A lone histidine stood among the mostly hydrophobic strand residues of the binding site, with acidic and aromatic loops around them. The target was a lipocalin-like domain-containing protein from Reichenbachiella, and the binder a nanobody, numbered sequentially along its chain. Nothing here was measured: every structure and outcome is a prediction.

Target sequence: MKKIYLTSLIIIAGLAFYACNSSNENTSKVSESLVGDWKVQWITYPDQSAPSNDSINYTMNGEMNILGNGKITINAFGYKNCIFGTDTLIHTLNWEVPSDTILNLTNDGDKYGIPYTIIELAENKVKLQLVEDVYLFLTK

Starting nanobody: EVQLVESGGGQVETGGSLRLSCQASGSIDSFRFMAWFRQRPGKEREFVATIFLQSDRTTYGSSVKGRFTISRDNAKSTVYLQMNSLKPEDTAVYYCYAQKFVDFSWGQGTQVTVSS

Modelled complex:
């Protein structure tokens, strides 16, 4: 009884552990660093190129929950005087790291995603760029 | 779900011009921005031009600045890319991109070929 359980437990646990590690062989150090729950700012950087008399607030706050299973949940929060109102917007996407400098987000069934360039990657901070003057700042 | 349809691609000689169009299936009045990307042979997709639809601010990649112009017509739900002084290195598939808020869409792409 006890001997059979110990042998079966070790084999099952060992196989499950190696299978999980094997299924994650394509995960780079970049992917592992991205997994987690992040506070996010979507920033359209107001610079000298933006209209100076434009009262539109381009900064948006939210959360990104980046999961090891390849899913990402995005919660974007409204606030008083935000052009998007005070509602929370929720979106779920797939994510992948096709290179050390790209975080690609896709909808289900899409052939192409949106390739964020990773311009900074640290334990508690990630900076992403989509196009010139469009950034995402992730913090823990 | 916004669908984007590109048109206006084709073959042109060096120094020529083309105008690309990207028509959205619905109103673009509430979009954050629309953009053009391109994928040159053997290269990753790269940024070409952006128009911020709430302010009309435009931005350009350094290799196209001064030669390409992005513009829009909200009544037609369409964004344009005027491409002048075309070079062989501008040969690529050009993709329209739209971002509403957290939602985004890609077009299928249109081929531009610039011959010497």
């Amino acid at each position: 009884m006890k001997k059979i359980y110990l042998t079966s437990l070790i084999i099952i646990a060992g196989l499950a552990f190696y299978a999980c590690n094997s299924s994650n062989e394509n995960t780079s150090k970049v992917s592992e660093s991205l997994v987690g729950d992040w506070k996010v700012q979507w920033i359209t950087y107001p610079d000298q190129s933006a209209p100076s008399n434009d009262s539109i607030n381009y900064t948006m706050n939210g959360e990104m929950n980046i999961l090891g299973n390849g899913k990402i949940t995005i919660n974007a929060f409204g606030y008083k005087n935000c052009i998007f109102g005070t509602d929370t917007l929720i979106h779920t996407l797939n994510w992948e790291v096709p290179s050390d400098t790209i975080l690609n987000l896709t909808n289900d069934g899409d052939k192409y995603g949106i390739p964020y360039t990773i311009i900074e990657l640290a334990e508690n901070k990630v900076k992403l760029q989509l196009v010139e003057d469009v950034y995402l700042f992730l913090t823990k | 779900e916004v669908q984007l349809v590109e048109s206006g691609g084709g073959q042109v000689e060096t120094g020529g011009s083309l105008r690309l169009s990207c028509q959205a299936s619905g109103s673009i009045d509430s979009f954050r921005f629309m953009a053009w990307f391109r994928q040159r042979p053997g290269k990753e997709r790269e940024f070409v031009a952006t128009i911020f639809l709430q302010s009309d601010r435009t931005t350009y990649g350094s290799s196209v600045k001064g030669r390409f112009t992005i513009s829009r017509d909200n009544a037609k739900s369409t964004v344009y890319l005027q491409m002048n002084s075309l070079k062989p290195e501008d040969t690529a598939v050009y993709y329209c991109y739209a971002q509403k808020f957290v939602d985004f869409s890609w077009g299928q792409g249109t081929q531009v070929t610039v011959s010497s």

Each design was compared with the parent sequence, the best found up to that point.

## Design 1: positions 57 and 97

The pair p.Arg57Tyr (CDR2) and p.Tyr97Arg (CDR3) scored below the parent sequence. Arg57 had formed a salt bridge with target Asp133, and Tyr97 had rested against target Ile114 and Leu130. No reliable pose emerged. A charge beside those hydrophobic residues may have been costly, but the pair could not separate the causes.

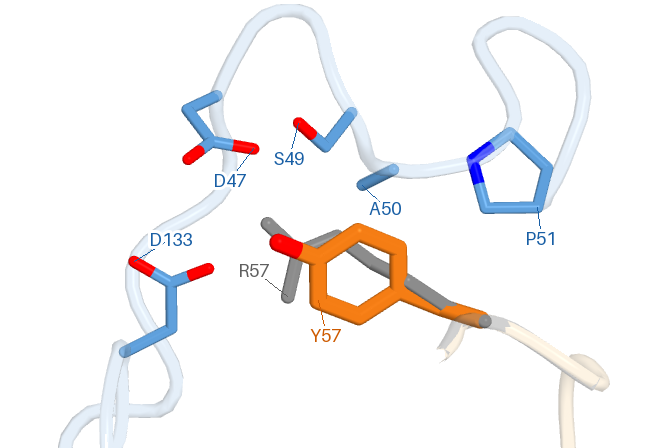
The variant with p.Arg57Tyr, laid onto the earlier pose near target Asp47 and Asp133, with the old side chain gray, the new orange and target residues blue. In every panel, a dashed line is a polar contact in that particular model; some don't hold up in repeat predictions, and the text doesn't count them.

## Design 2: position 101

With p.Phe101Tyr in CDR3, the prediction was essentially unchanged. Phenylalanine had touched target Met60, Ala76, Phe84 and Leu89; tyrosine kept only the last two. A new hydrogen bond from binder Tyr95 to target Tyr112 may have compensated.

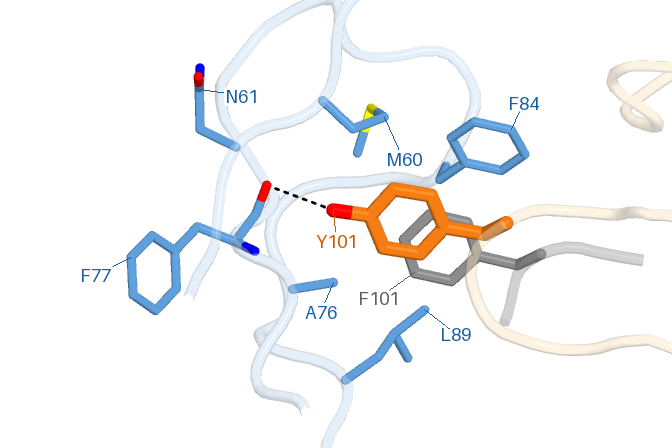
Substitution p.Phe101Tyr with target Met60, Ala76, Phe84 and Leu89.

## Design 3: position 57

Alone, p.Arg57Tyr scored level with the parent sequence. The salt bridge to target Asp133 became a hydrogen bond, and tyrosine also bonded to the backbone of target Tyr45 and Asp47 and lay against Pro46. The charge thus seemed dispensable, casting suspicion on Arg97 in design 1.

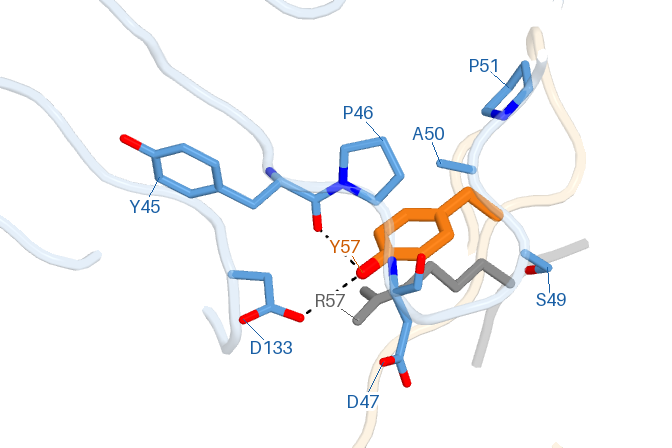
Substitution p.Arg57Tyr with target Tyr45, Pro46, Asp47 and Asp133.

## Design 4: position 97

The substitution p.Tyr97Gly made little predicted difference. Packing against target Ile114 and Leu130 vanished, while binder Val102 moved from target His91 to Ala76 and Leu89, and binder Asp103 hydrogen-bonded to His91. CDR3 apparently adjusted to the missing ring.

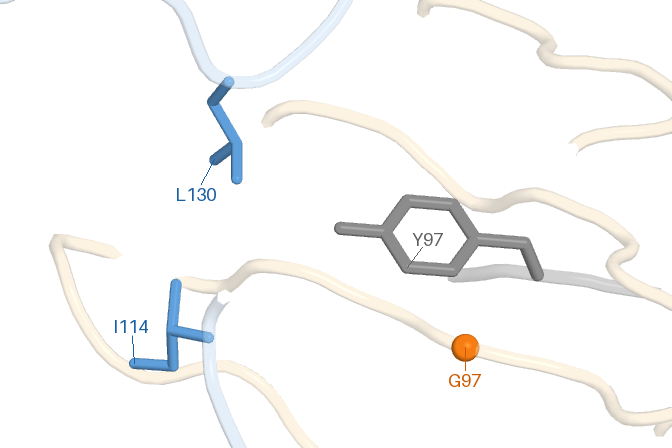
Substitution p.Tyr97Gly with target Ile114 and Leu130.

## Design 5: positions 57 and 101

Combining p.Arg57Asn with p.Phe101Leu brought a predicted loss. The complex could not be modelled confidently, so new contacts were unknown. Shorter side chains might have failed to reach target Asp133 or to fill the hydrophobic patch around target Phe84.

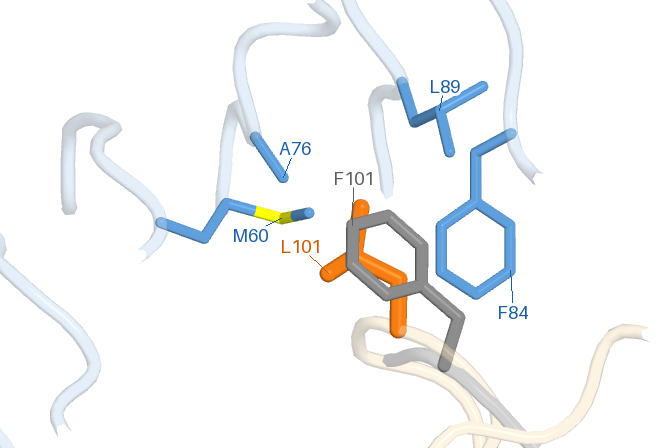
Substitution p.Phe101Leu with target Met60, Ala76, Phe84 and Leu89.

## Design 6: positions 50 and 104

Together, p.Thr50Gly (CDR2) and p.Phe104Asn (CDR3) scored below the parent sequence. Thr50 had only grazed target Val131, whereas Phe104 had covered target Leu93, Gly113 and Ile114. Losing the ring seemed the likelier cause, though the pose was uncertain and neither substitution was tested alone.

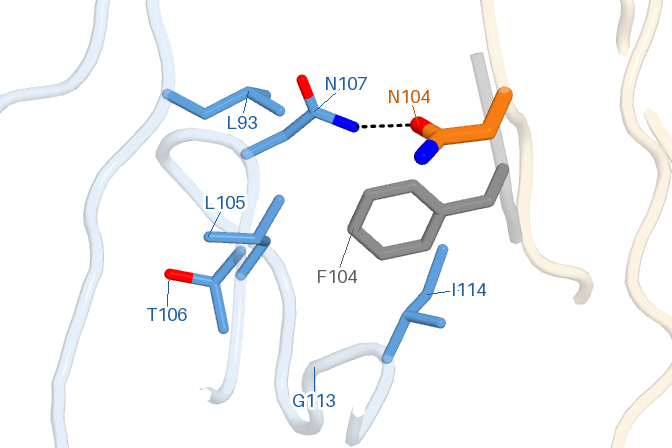
Substitution p.Phe104Asn with target Leu93, Gly113 and Ile114.

## Design 7: position 32

In CDR1, p.Arg32Met produced a large predicted gain. Arginine had hydrogen-bonded to target Thr44 and leaned on Phe84; methionine met target Val134 instead. The nanobody shifted, bringing its Phe101 onto target Trp42 and its Trp106 onto Ile114, while its framework left target Val131. Removing a charge from largely nonpolar surroundings plausibly helped. This became the parent sequence.

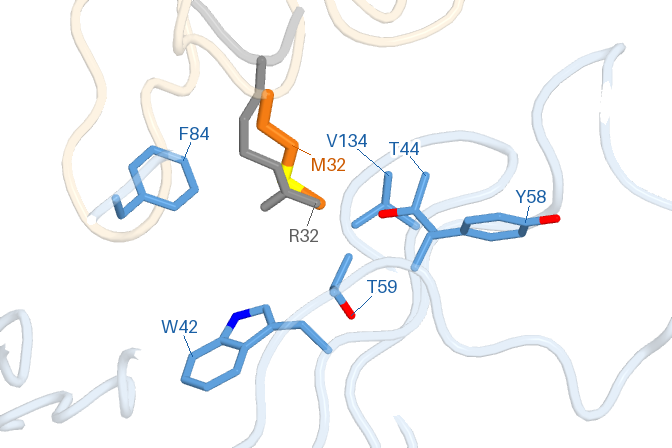
Substitution p.Arg32Met with target Thr44, Phe84 and Val134.

## Design 8: positions 54 and 56

The CDR2 pair p.Gln54Gly and p.Asp56Ser scored far below the parent sequence. Gln54 had packed against target Ile83, but glycine merely brushed target Tyr58. Neither residue at position 56 made a lasting contact. The pose moved, and binder Phe101 lost target Trp42 and Ala76.

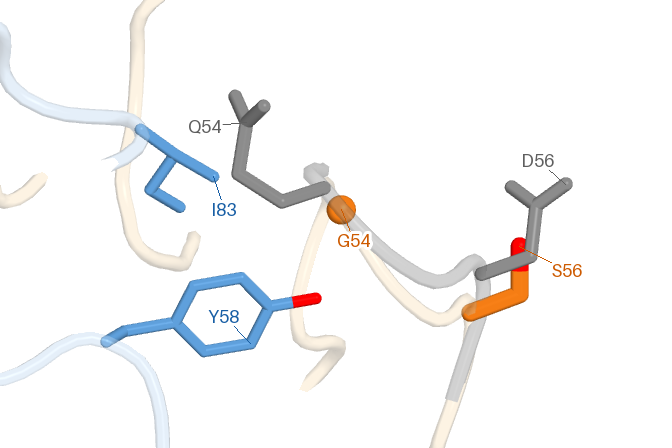
Substitutions p.Gln54Gly and p.Asp56Ser with target Tyr58 and Ile83.

## Design 9: position 54

By itself, p.Gln54Gly gave a large predicted loss, enough to account for design 8. Glycine's backbone hydrogen-bonded to target Tyr58, but the Ile83 contact was gone, and CDR3 lost contacts with target Trp42, His91 and Asn107. Glutamine may have braced a loop that glycine left too flexible.

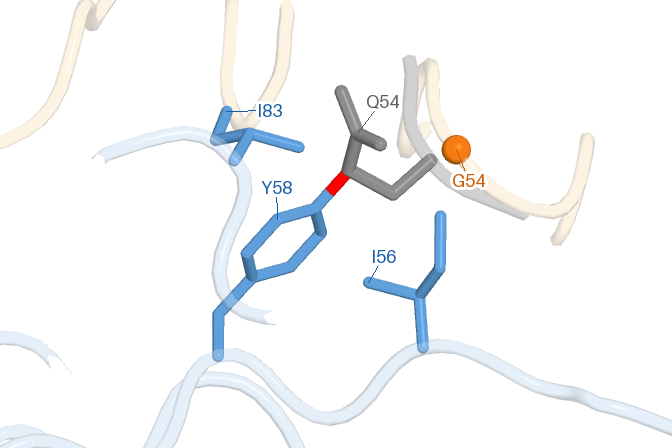
Substitution p.Gln54Gly with target Ile56, Tyr58 and Ile83.

## Design 10: position 102

The design carrying p.Val102Met in CDR3 scored about even with the parent sequence. Methionine kept valine's contacts with target Ile74 and His91 and also reached Trp42. Its binder neighbours Asp103 and Phe104 lost target His91 and Leu93 respectively, perhaps cancelling any benefit.

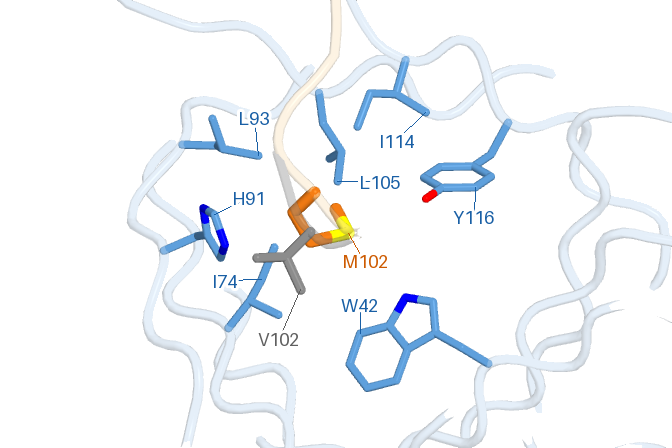
Substitution p.Val102Met with target Trp42, Ile74 and His91.

## Design 11: positions 54 and 102

A predicted loss followed p.Gln54Arg with p.Val102Phe. Arginine hardly reached target Ile83. Phenylalanine touched the same target residues as methionine had, and binder Phe101 slipped off target Ala76. Weaker packing at 54 or a rigid ring at 102 could each have been responsible.

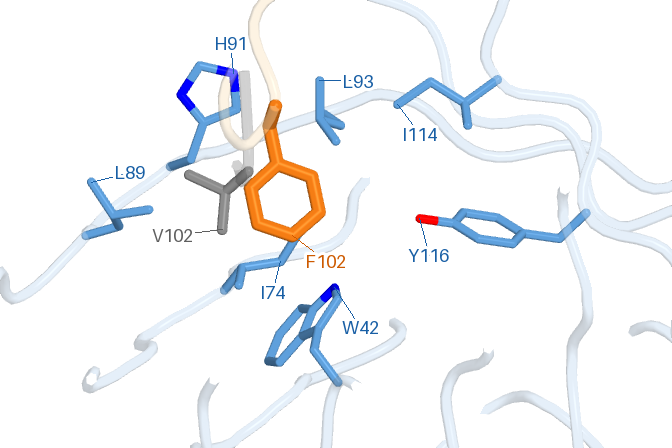
Substitution p.Val102Phe with target Trp42, Ile74 and His91.

## Design 12: position 55

With p.Ser55Asp in CDR2, the design scored far below the parent sequence. Serine had no stable contact in that parent, and aspartate only skimmed target Ile56 and Tyr58. The pose shifted, breaking the salt bridge from binder Arg57 to target Asp133. Repulsion from nearby target Asp47 and Asp54 was a plausible cause.

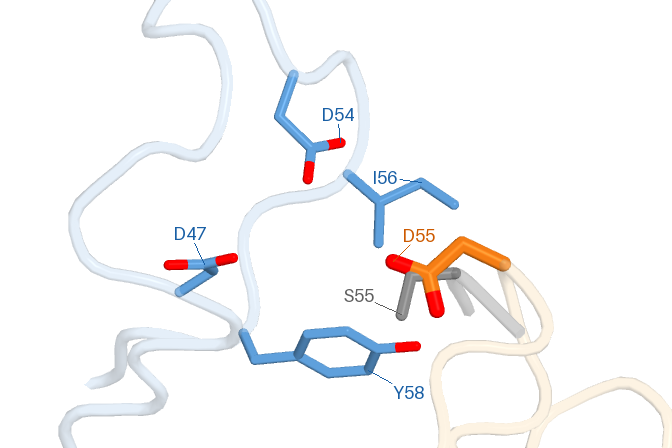
Substitution p.Ser55Asp with target Asp47, Asp54, Ile56 and Tyr58.

## Design 13: position 104

The substitution p.Phe104Tyr scored above the parent sequence. The ring kept target Thr106, Asn107 and Ile114, traded Leu93 for Gly113, and added a hydrogen bond to target Asp110. Binder Phe37 and Phe47 also returned to target Val131. The hydroxyl probably suited this spot because an acidic partner bordered the ring's packing surface. Tyr104 was carried forward.

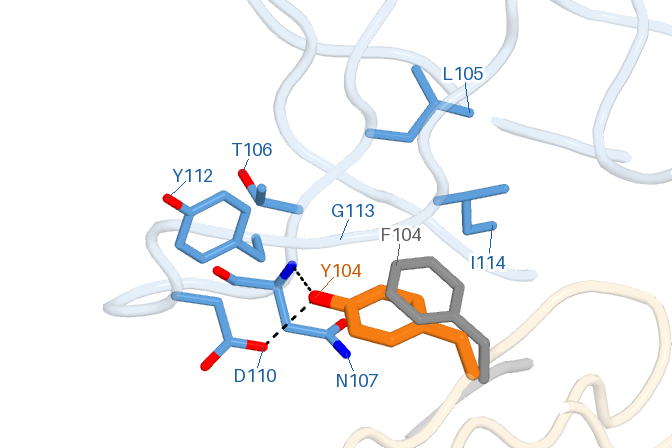
Substitution p.Phe104Tyr with target Asn107, Asp110, Gly113 and Ile114.

## Design 14: positions 57 and 104

Pairing p.Arg57Tyr with the reversion p.Tyr104Phe gave a predicted loss. Tyr57 engaged target Asp47 and Ala50 but not Asp133. The hydrogen bond from position 104 to target Asp110 disappeared, as did framework packing on target Val131. This fitted design 13, although Tyr57 may have contributed.

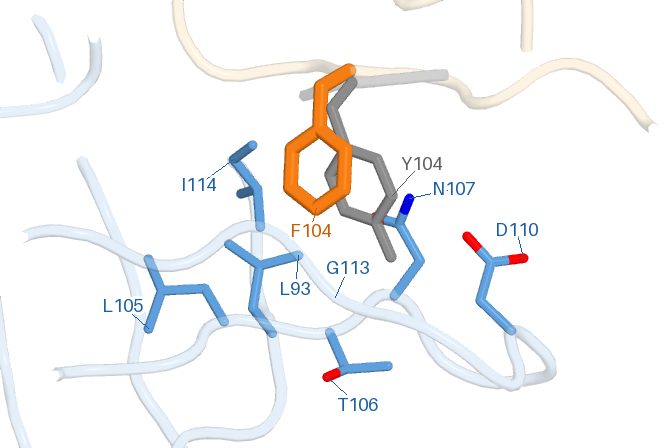
Substitution p.Tyr104Phe with target Leu93, Asn107, Asp110 and Ile114.

## Design 15: positions 57 and 99

The combination of p.Arg57Tyr and p.Gln99His (CDR3) yielded a predicted gain. Tyr57 kept arginine's contact with target Pro46 and replaced its Asp133 salt bridge with a hydrogen bond. His99 settled against target Ile114 and Leu130, which glutamine had scarcely reached. The flat ring may have covered them better, but it was never tested alone. Both substitutions were retained.

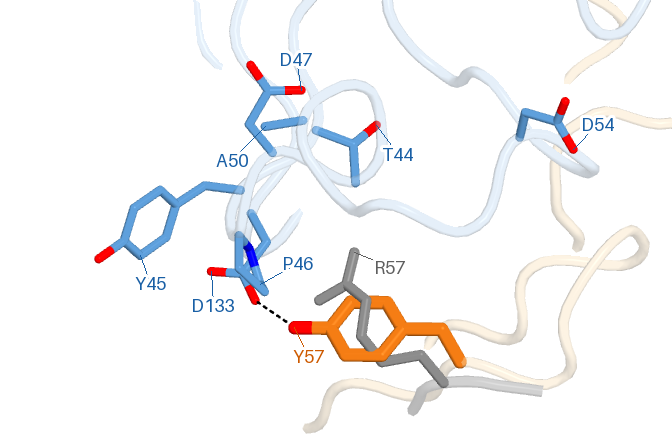
Substitution p.Arg57Tyr with target Pro46, Asp47 and Asp133.

## What the target favored

Design 15 was the best overall and scored far above the start, with a confidently modelled interface. It carried p.Arg32Met, p.Arg57Tyr, p.Gln99His and p.Phe104Tyr.

Final nanobody: EVQLVESGGGQVETGGSLRLSCQASGSIDSFMFMAWFRQRPGKEREFVATIFLQSDYTTYGSSVKGRFTISRDNAKSTVYLQMNSLKPEDTAVYYCYAHKFVDYSWGQGTQVTVSS

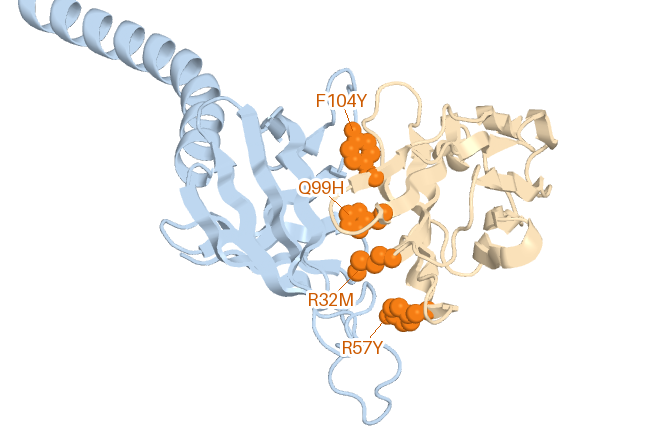
The whole final complex, with the target pale blue, the binder pale orange and the substituted side chains as orange spheres.

The predictions favored rings over the target's hydrophobic surface: binder Phe101 on Met60, Phe84 and Leu89, His99 on Ile114 and Leu130, and Phe33, Phe37 and Phe47 around Val131. Binder Tyr104 combined packing with a hydrogen bond to target Asp110, beside Trp106 on target Tyr112. Binder Val102 and Asp103 met the lone histidine, His91.

Position 32 did better with methionine than arginine, although Met32 showed no direct contact in the final model. CDR2 was best served by Gln54 and a small, neutral Ser55, both ending against target Tyr58, and by arginine or tyrosine at 57 facing target Asp133. Position 97 tolerated glycine, 101 tyrosine and 102 methionine.

The predictions argued most strongly against glycine at 54 and aspartate at 55. Arginine at 97 and loss of the ring at 101 or 104 also looked unfavorable, but were seen only in paired substitutions.